# Substitutions in a nanobody directed at Synechococcus adenylate kinase

Target, adenylate kinase from Synechococcus sp.: MKQRLLFLGPPGAGKGTQAALLCDRHGLRHLSTGDLLRAEVSAGSALGQEAESVMNRGELVSDSLVLAIVKAQLGALNGQGWLLDGFPRNVAQAEALDPLLQELNQPIEAVVLLELDDAVLIERLLSRGRDDDNEAVIRNRLVVYADKTEPLIEHYRQRGLLQSVEAHGSIEAITERIEGVLA

Starting nanobody, numbered sequentially along the chain: QVQLVESGGGLVQAGGSLRLSCAASGRTFSAYRMAWFRQAPGKEREFVAAVRYSGSTNYADSVKGRFTISRDNAKNTVFLQMNSLKPEDTAVYYCAAYVPDEDGFVFLSDAYWGQGTQVTVSS

The predicted pose of the binder on its target:
């Protein structure tokens, strides 16, 4: 199975669930951007202190901070495969990440795009009961995804890396589809 | 898609005040969180203040007590009242519109940005 992966997909598509399952089943390091930021904060590292300051104030994280965290995590791997989840999410981030991965000789082998209809995504996100989530906020997340992340899909398609997967059905059925495109 | 235009910058003496405005156009302004950032020459863009849809606010420590962010949802406008200005406040000030993701994070590159307005504080 391919060993250096990126997951893409709109909010509510189940990327985190599928990424965790795939990493557990195949011995990949799950590089979840949210978890990595929280771990740096908990550790009190220099990067974590910077991240904590940002999180307490405005919720906007610099792309350079996240890239530094990702670089540190990738540099610590000893031939273990990995899966990036939550970064990159736009073309500028991918353009910053590409030279880093080339320098480390760890290029992405596949990009899995989880696809699901917007109506289903909105229903799921409303039903989760998150604070401050209303339909307008959720729709704006989908607008941002379309504006910022969908161009990244074409970036990876042109490189022959993109594998689209329908993200409907049971968790296990989706996992099997993902494994099928990564064989 | 949101378009943002800042105004109100200029030259001011230390101890003075300025009020910046950010006019937003596009859909659903009331469902975006709004922020001001600033960028001094040779530095990365840094957080100044944010206001959520609810009206709740957050400030950088360096401006707390001196700057006030506010929003007028009926006019699709965000303001930054800057009092007791210091030379270190000199920067280009940028308005941003954003929606946190499922984990509560947003990258700077995922926000919508205005073109910026220059604030220069002379000593």
């Amino acid at each position: 199975m391919k060993q250096r992966l990126l997951f893409l997909g709109p909010p509510g598509a189940g990327k985190g669930t599928q990424a965790a399952l795939l990493c557990d089943r195949h011995g990949l390091r799950h590089l979840s951007t949210g978890d990595l930021l929280r771990a740096e904060v908990s550790a009190g590292s220099a990067l974590g202190q910077e991240a904590e300051s940002v999180m307490n104030r405005g919720e906007l994280v610099s792309d350079s901070l996240v890239l530094a965290i990702v670089k540190a995590q990738l540099g610590a791997l000893n031939g273990q495969g990995w899966l990036l989840d939550g970064f990159p999410r736009n073309v500028a981030q991918a353009e910053a990440l590409d030279p880093l991965l080339q320098e480390l000789n760890q290029p992405i082998e596949a990009v899995v795009l989880l696809e699901l209809d917007d109506a289903v995504l909105i229903e799921r996100l409303l039903s989760r009961g998150r604070d401050d989530d209303n339909e307008a906020v959720i729709r704006n997340r989908l607008v941002v995804y379309a504006d910022k992340t969908e161009p990244l899909i074409e970036h990876y398609r042109q490189r022959g890396l993109l594998q689209s997967v329908e993200a409907h059905g049971s968790i296990e059925a989706i996992t099997e589809r993902i494994e099928g495109v990564l064989a | 898609q949101v378009q943002l235009v800042e105004s109100g910058g200029g030259l001011v003496q230390a101890g003075g005040s300025l009020r910046l405005s950010c006019a937003a156009s596009g859909r659903t302004f009331s469902a975006y969180r709004m922020a001001w950032f600033r960028q001094a020459p040779g530095k990365e863009r840094e957080f100044v203040a944010a206001v959520r849809y609810s009206g709740s606010t957050n400030y950088a420590d360096s401006v707390k007590g001196r700057f006030t962010i506010s929003r007028d949802n009926a006019k699709n406008t965000v303001f930054l009242q800057m009092n007791s200005l210091k030379p270190e406040d000199t920067a280009v000030y940028y308005c941003a519109a954003y929606v946190p993701d499922e984990d509560g994070f947003v990258f700077l590159s995922d926000a919508y940005w205005g073109q910026g307005t220059q604030v220069t504080v002379s000593s």

All structures and binding effects described here are computed predictions, not measurements.

## Round 1: F105M and L108A

Next to the starting design, the F105M/L108A variant is predicted to bind worse. In the binder's CDR3, Phe105 lies against target Gly34, Leu37 and Met55, whereas methionine reaches only Leu37. Ala108 keeps leucine's backbone pairing with target Val61 but loses Ser62 and a hydrogen bond to Asp63. Either loss could be responsible.

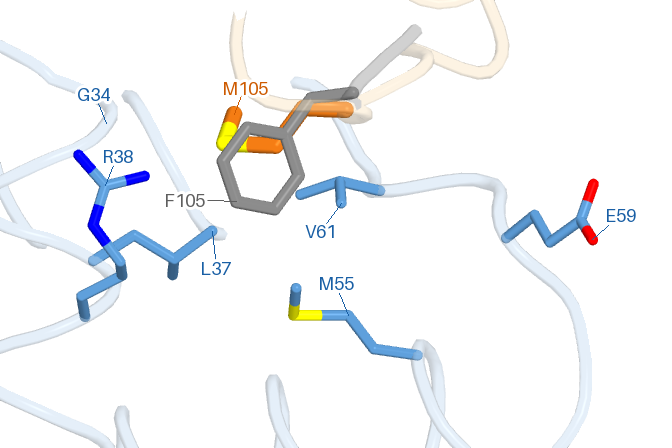
F105M near target Gly34, Leu37 and Met55, with the old side chain gray, the new one orange and target residues blue. The close-ups each come from a single predicted structure, whose polar contacts are dashed; the discussion ignores those that don't recur across predictions.

## Round 2: A31V and Y112F

The A31V/Y112F variant binds far worse in the prediction and has no reliable pose. Ala31 in CDR1 sits against target Ala136 and Val137, where valine may be too bulky. In CDR3, phenylalanine lacks the hydroxyl with which Tyr112 can hydrogen-bond to target Asp147.

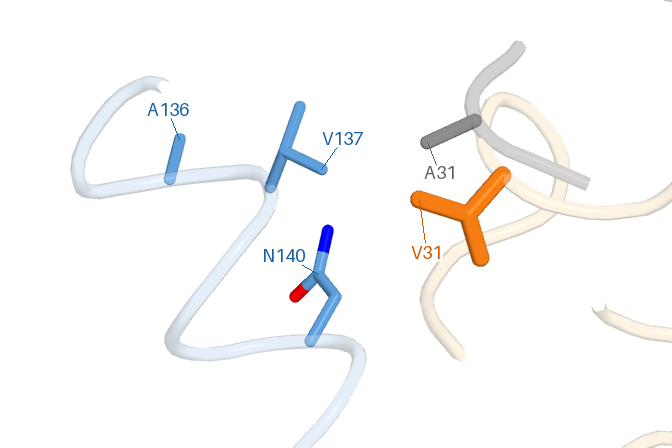
A31V beside target Ala136, Val137 and Asn140.

## Round 3: Y98H and F107E

The Y98H/F107E variant is likely to bind far less avidly than the starting design, and its placement is uncertain. In CDR3, Tyr98 originally touches target Leu60 and hydrogen-bonds to the Gly58 backbone, while Phe107 nestles among target Thr33, Val66, Phe87, Arg89 and Gln93. Burying a carboxylate in that partly hydrophobic pocket is probably costly.

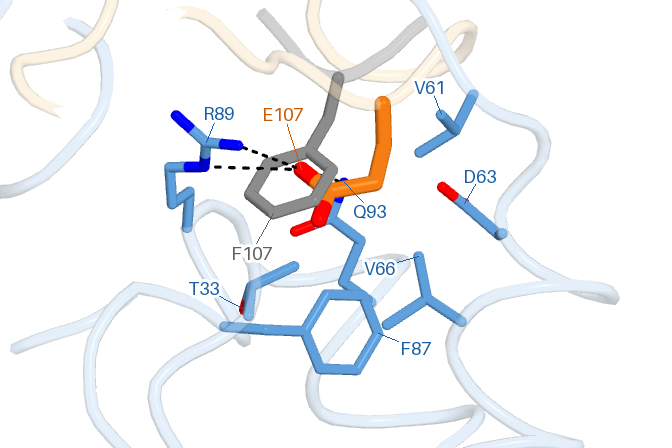
F107E among target Thr33, Val66, Phe87, Arg89 and Gln93.

## Round 4: D103E and F107V

The predicted result of D103E with F107V is poorer binding. In CDR3, Asp103 only grazes the target, and the longer glutamate gains a hydrogen bond to the target's Gly34 backbone. Val107 touches target Asp63 and Val66 but loses Thr33, Phe87, Arg89 and Gln93, suggesting that it underfills the pocket.

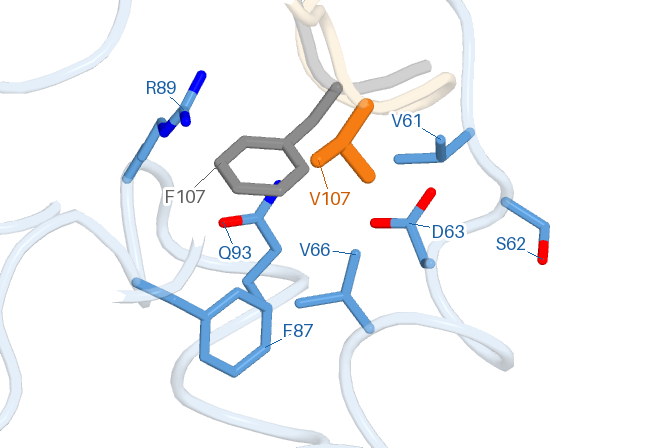
F107V with target Asp63, Val66, Phe87 and Arg89.

## Round 5: A31L and Y98R

Once A31L and Y98R are introduced, the modelled interaction weakens sharply and no dependable pose emerges. Leucine may crowd target Ala136 and Val137, which accommodate the small Ala31. Arginine replaces the Tyr98 ring with a flexible, charged chain, plausibly a poorer partner for target Leu60.

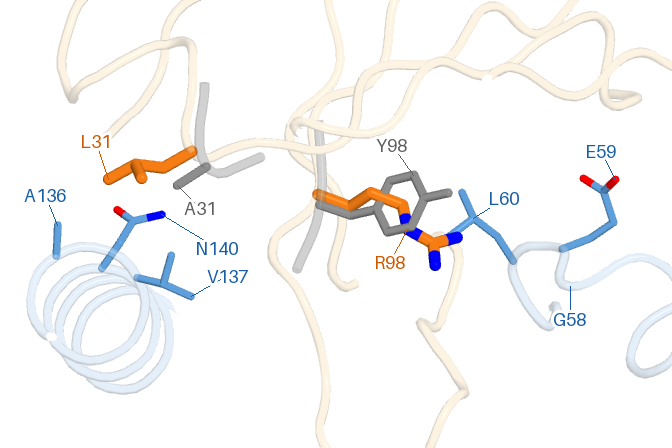
A31L and Y98R with target Gly58, Leu60, Ala136 and Val137.

## Round 6: Y32H and A50Q

Together, Y32H and A50Q push predicted binding steeply downward. Tyr32 in CDR1 rests against target Asn140, which the smaller histidine only brushes. Gln50 in CDR2 adds just a marginal approach to target Gly58, where alanine had no steady contact. Binder Thr28 and Asn58 also lose hydrogen bonds, suggesting a wider disturbance.

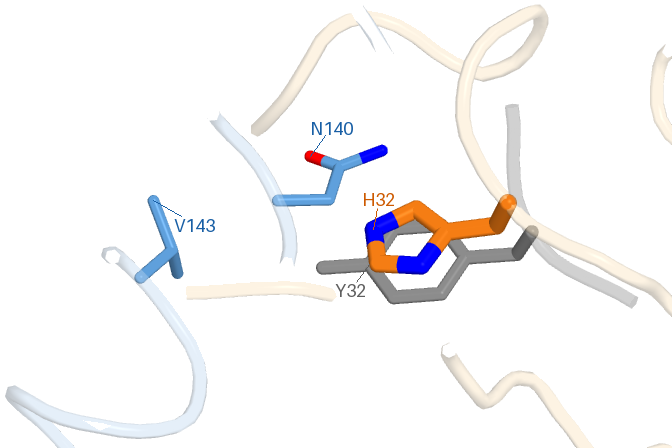
Y32H near target Asn140 and Val143.

## Round 7: Y32E and Y98I

Next to the starting design, the Y32E/Y98I variant is expected to bind worse. Glu32 loses the ring's contact with target Asn140. Ile98 still meets target Leu60 but has no hydroxyl for the Gly58 backbone. Neighboring binder Ala31 also leaves target Ala136 and Val137, so CDR1 appears less well seated.

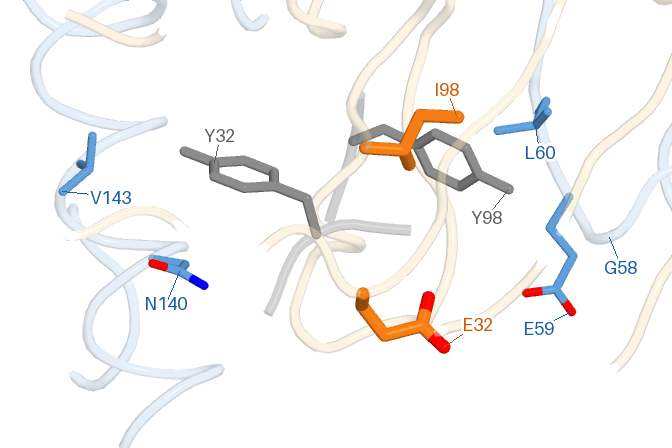
Y32E and Y98I with target Gly58, Leu60 and Asn140.

## Round 8: G104Q and F107R

The G104Q/F107R variant is predicted to bind far worse. Gly104 in CDR3 skims target Glu59 and Arg130, and glutamine makes no lasting contact. Arg107 hydrogen-bonds to target Thr33 and retains Val66, but loses Phe87 and brings positive charge close to Arg89, which probably repels it.

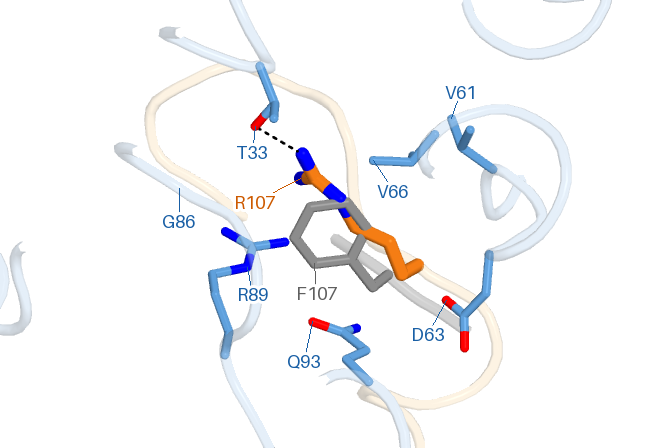
F107R near target Thr33, Val66 and Arg89.

## Round 9: F107Y and A111Y

The F107Y/A111Y variant is likely to bind far less avidly than the starting design, and cannot be placed reliably. The pocket around binder Phe107 may not accept an added hydroxyl. Ala111 in CDR3 hydrogen-bonds to target Lys148 through its backbone, an arrangement that a large ring could disturb.

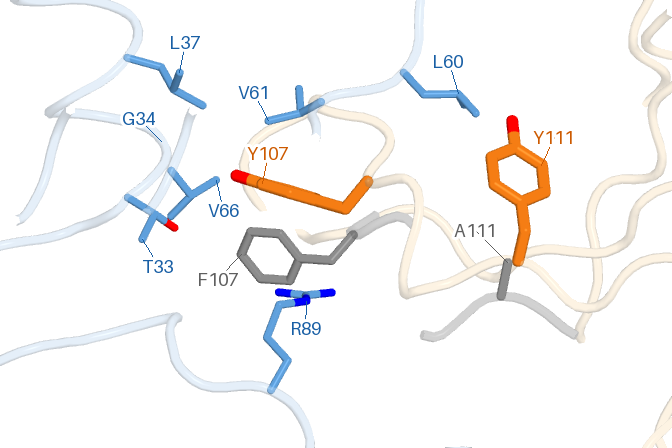
F107Y and A111Y with target Thr33, Val61, Val66 and Arg89.

## Round 10: V99Q and D110W

For V99Q with D110W, the prediction is much poorer binding, without a trustworthy pose. In CDR3, Val99 originally lies against target Asn140 and Arg141, while Asp110 forms a salt bridge with target Arg89 and a hydrogen bond to Asn90. Both replacements are larger, so crowding is a possible cause.

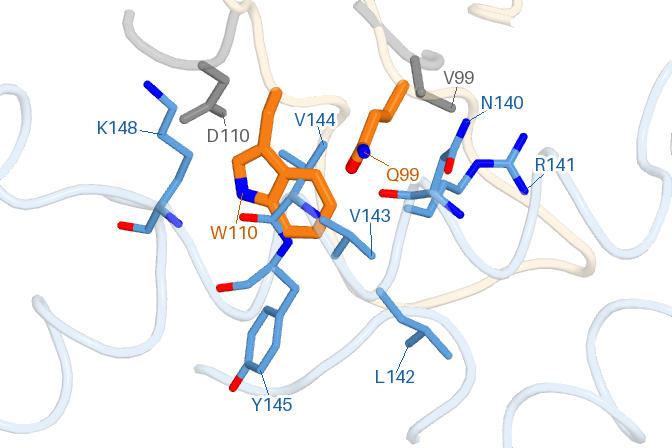
V99Q and D110W laid onto the earlier design's pose, near target Asn140, Arg141, Val144 and Lys148.

## Round 11: T28E and Y59G

Once T28E and Y59G are introduced, the predicted interaction strengthens. Thr28 in CDR1 hydrogen-bonds to target Asn140; glutamate bonds to it through the backbone instead and adds contact with Ala136. Glycine removes the faint contact between CDR2 Tyr59 and target Arg57. These modest changes do not clearly explain the gain. Both substitutions are carried forward.

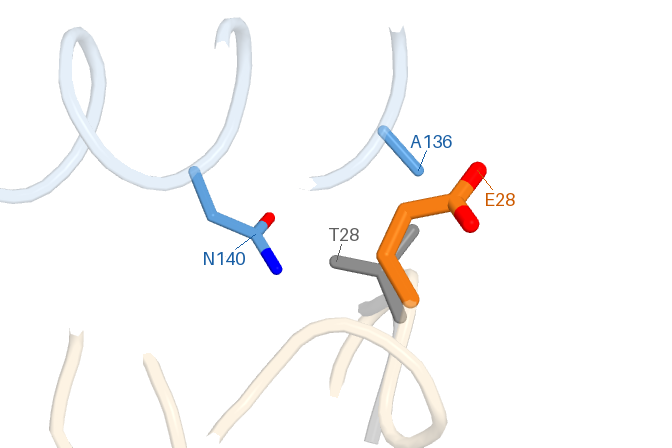
T28E beside target Ala136 and Asn140.

## Round 12: Y98F and F107Y

Y98F with F107Y drives computed binding far below that of the best design so far. Phe98 preserves tyrosine's contact with target Leu60. Tyr107, however, touches target Val61 and Arg89 while losing Val66, Phe87 and Gln93. The hydroxyl may keep the ring from seating, although Y98F could also contribute.

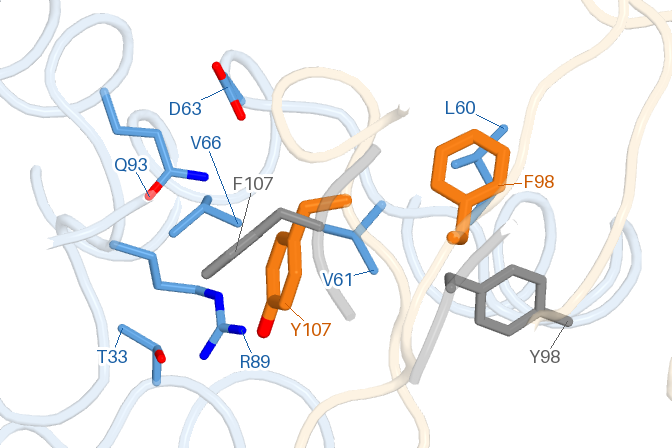
F107Y and Y98F with target Leu60, Val61, Val66 and Arg89.

## Round 13: S54D and E102D

Next to the best design so far, the S54D/E102D variant is predicted to bind better. Position 54 in CDR2 makes no steady contact either way. In CDR3, Asp102 gives up glutamate's contacts with target Pro11 and Leu125, keeps the Arg128 salt bridge and adds another with Arg141. The shorter acid may fit better between these arginines. Both substitutions are retained.

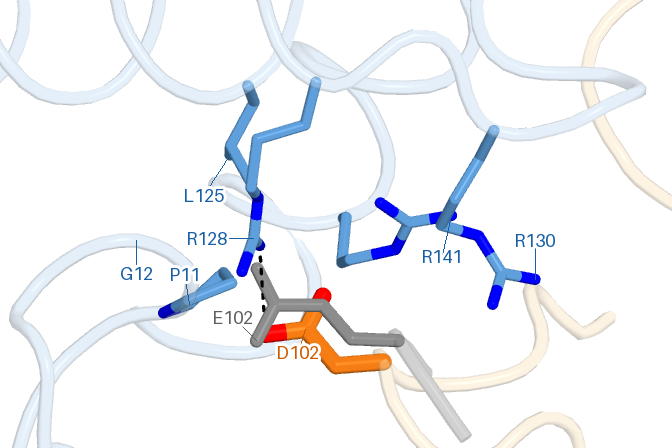
E102D among target Pro11, Arg128, Arg130 and Arg141.

## Round 14: F105M and D110G

The F105M/D110G variant binds better than the best design so far in the prediction, and both substitutions are kept. Met105 retains phenylalanine's contacts with target Leu37 and Val61, exchanges Gly34 for Thr33, and gains a backbone hydrogen bond to Arg89. Gly110 gives up aspartate's bonds to target Arg89 and Asn90, perhaps letting the loop resettle. Since F105M also appears in round 1, its effect may depend on context, or the partner substitutions may decide both outcomes.

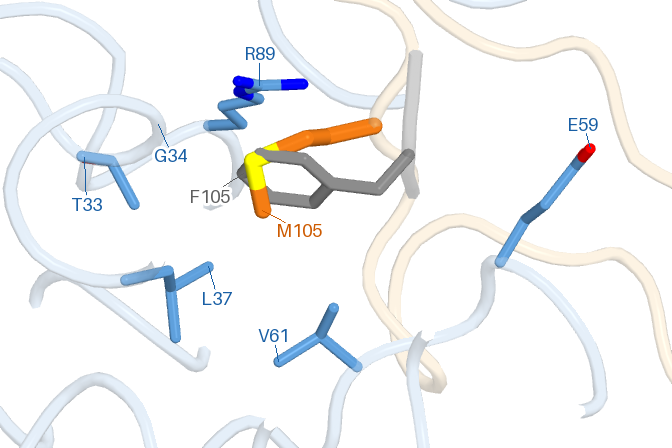
F105M with target Thr33, Leu37, Val61 and Arg89.

## Round 15: Y32N and Y53K

The Y32N/Y53K variant is likely to bind far less avidly than the best design so far. Asn32 keeps only a trace of tyrosine's contact with target Asn140. Tyr53 in CDR2 lies against target Asp132 and Val137, whereas lysine engages neither despite the nearby acid. Broad ring surfaces seem to suit this region.

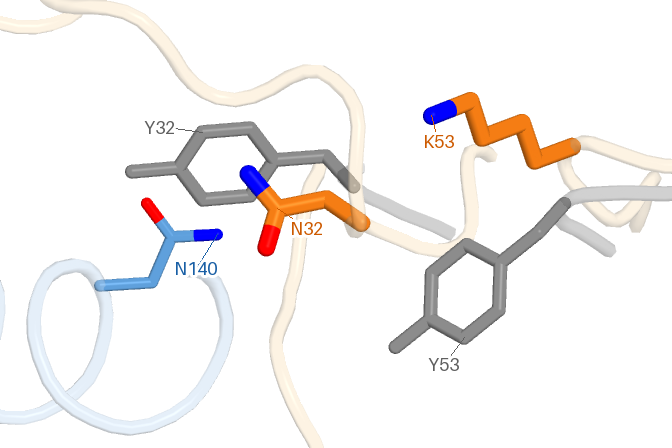
Y53K and Y32N near target Asn140, with the old binder laid onto the new pose.

## Round 16: D101E and F107D

The expected result of D101E with F107D is much poorer binding, with the pose left unresolved. Asp101 in CDR3 forms a salt bridge with target Arg89, which a longer acid might misalign. Asp107 replaces the pocket-filling ring with a short, charged group ill suited to target Val66 and Phe87.

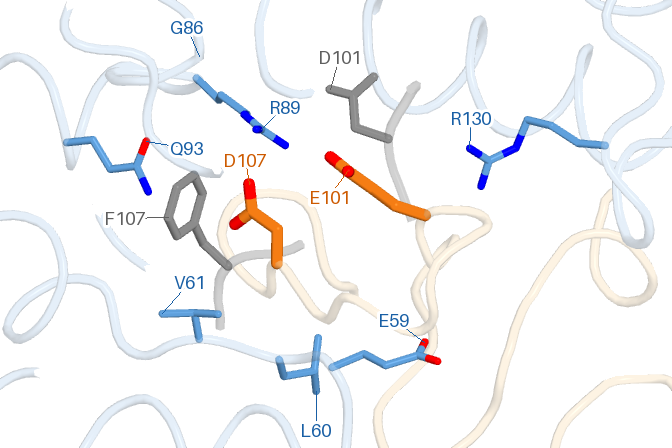
F107D and D101E laid onto the earlier design's pose, near target Val61, Arg89 and Gln93.

## Round 17: M105N and V106P

Once M105N and V106P are introduced, predicted binding weakens greatly and no credible pose is found. Asparagine is more polar than Met105, which touches target Leu37 and Val61. Val106 in CDR3 contacts target Leu60 and pairs backbones with Val61; proline lacks an amide hydrogen and could disrupt that pairing.

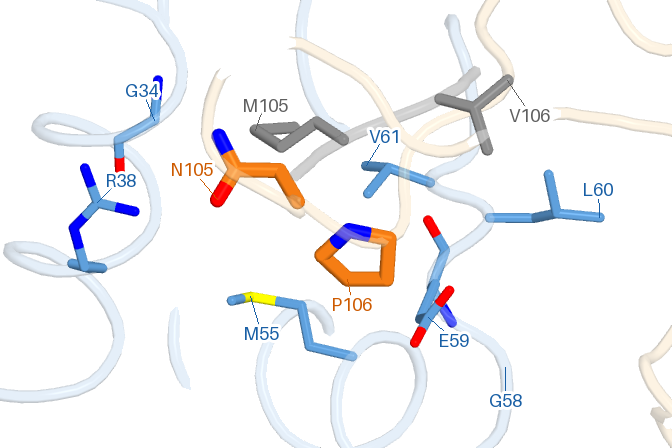
V106P and M105N laid onto the earlier design's pose, near target Glu59, Leu60 and Val61.

## The final design

The best design overall, from round 14, carries T28E, S54D, Y59G, E102D, F105M and D110G. It is predicted to bind far better than the start, with a confidently modelled interface.

Final sequence: QVQLVESGGGLVQAGGSLRLSCAASGREFSAYRMAWFRQAPGKEREFVAAVRYDGSTNGADSVKGRFTISRDNAKNTVFLQMNSLKPEDTAVYYCAAYVPDDDGMVFLSGAYWGQGTQVTVSS

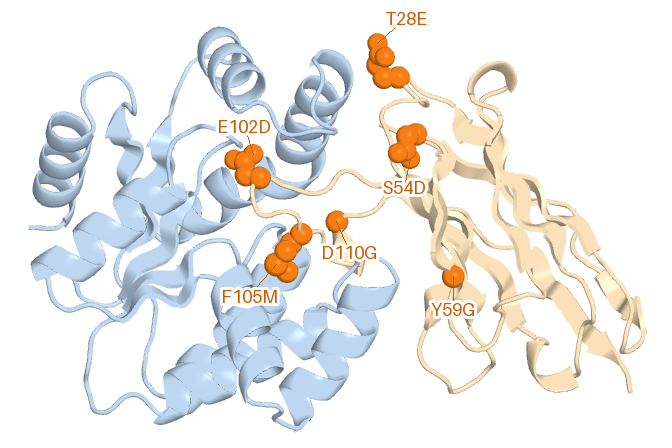
The final complex, with the target pale blue, the binder pale orange and side chains differing from the start as orange spheres.

## What the predictions favor against this target

Because all substitutions come in pairs, individual preferences are inferences. CDR3 carries much of the interface. The predictions favor phenylalanine at binder position 107, in the pocket around target Val66, Phe87 and Arg89; every variant with valine, tyrosine or a charged residue there fares worse. They also favor nonpolar side chains at binder positions 105, 106 and 108, with the backbone of the last two free to pair with target Val61.

Short acids at binder positions 101 to 103 complement target Arg89 and Arg141, although the acid at 110 can give way to glycine. Binder Arg33 and Arg52 pair with target Glu59. Around target Ala136, Val137 and Asn140, the predictions favor a small Ala31 and the rings of Tyr32 and Tyr53, and they favor keeping binder Tyr98 and Tyr112 against target Leu60 and Asp147, respectively. They disfavor added bulk at binder positions 31, 99, 110 and 111, proline at 106, and positive charge beside target Arg89.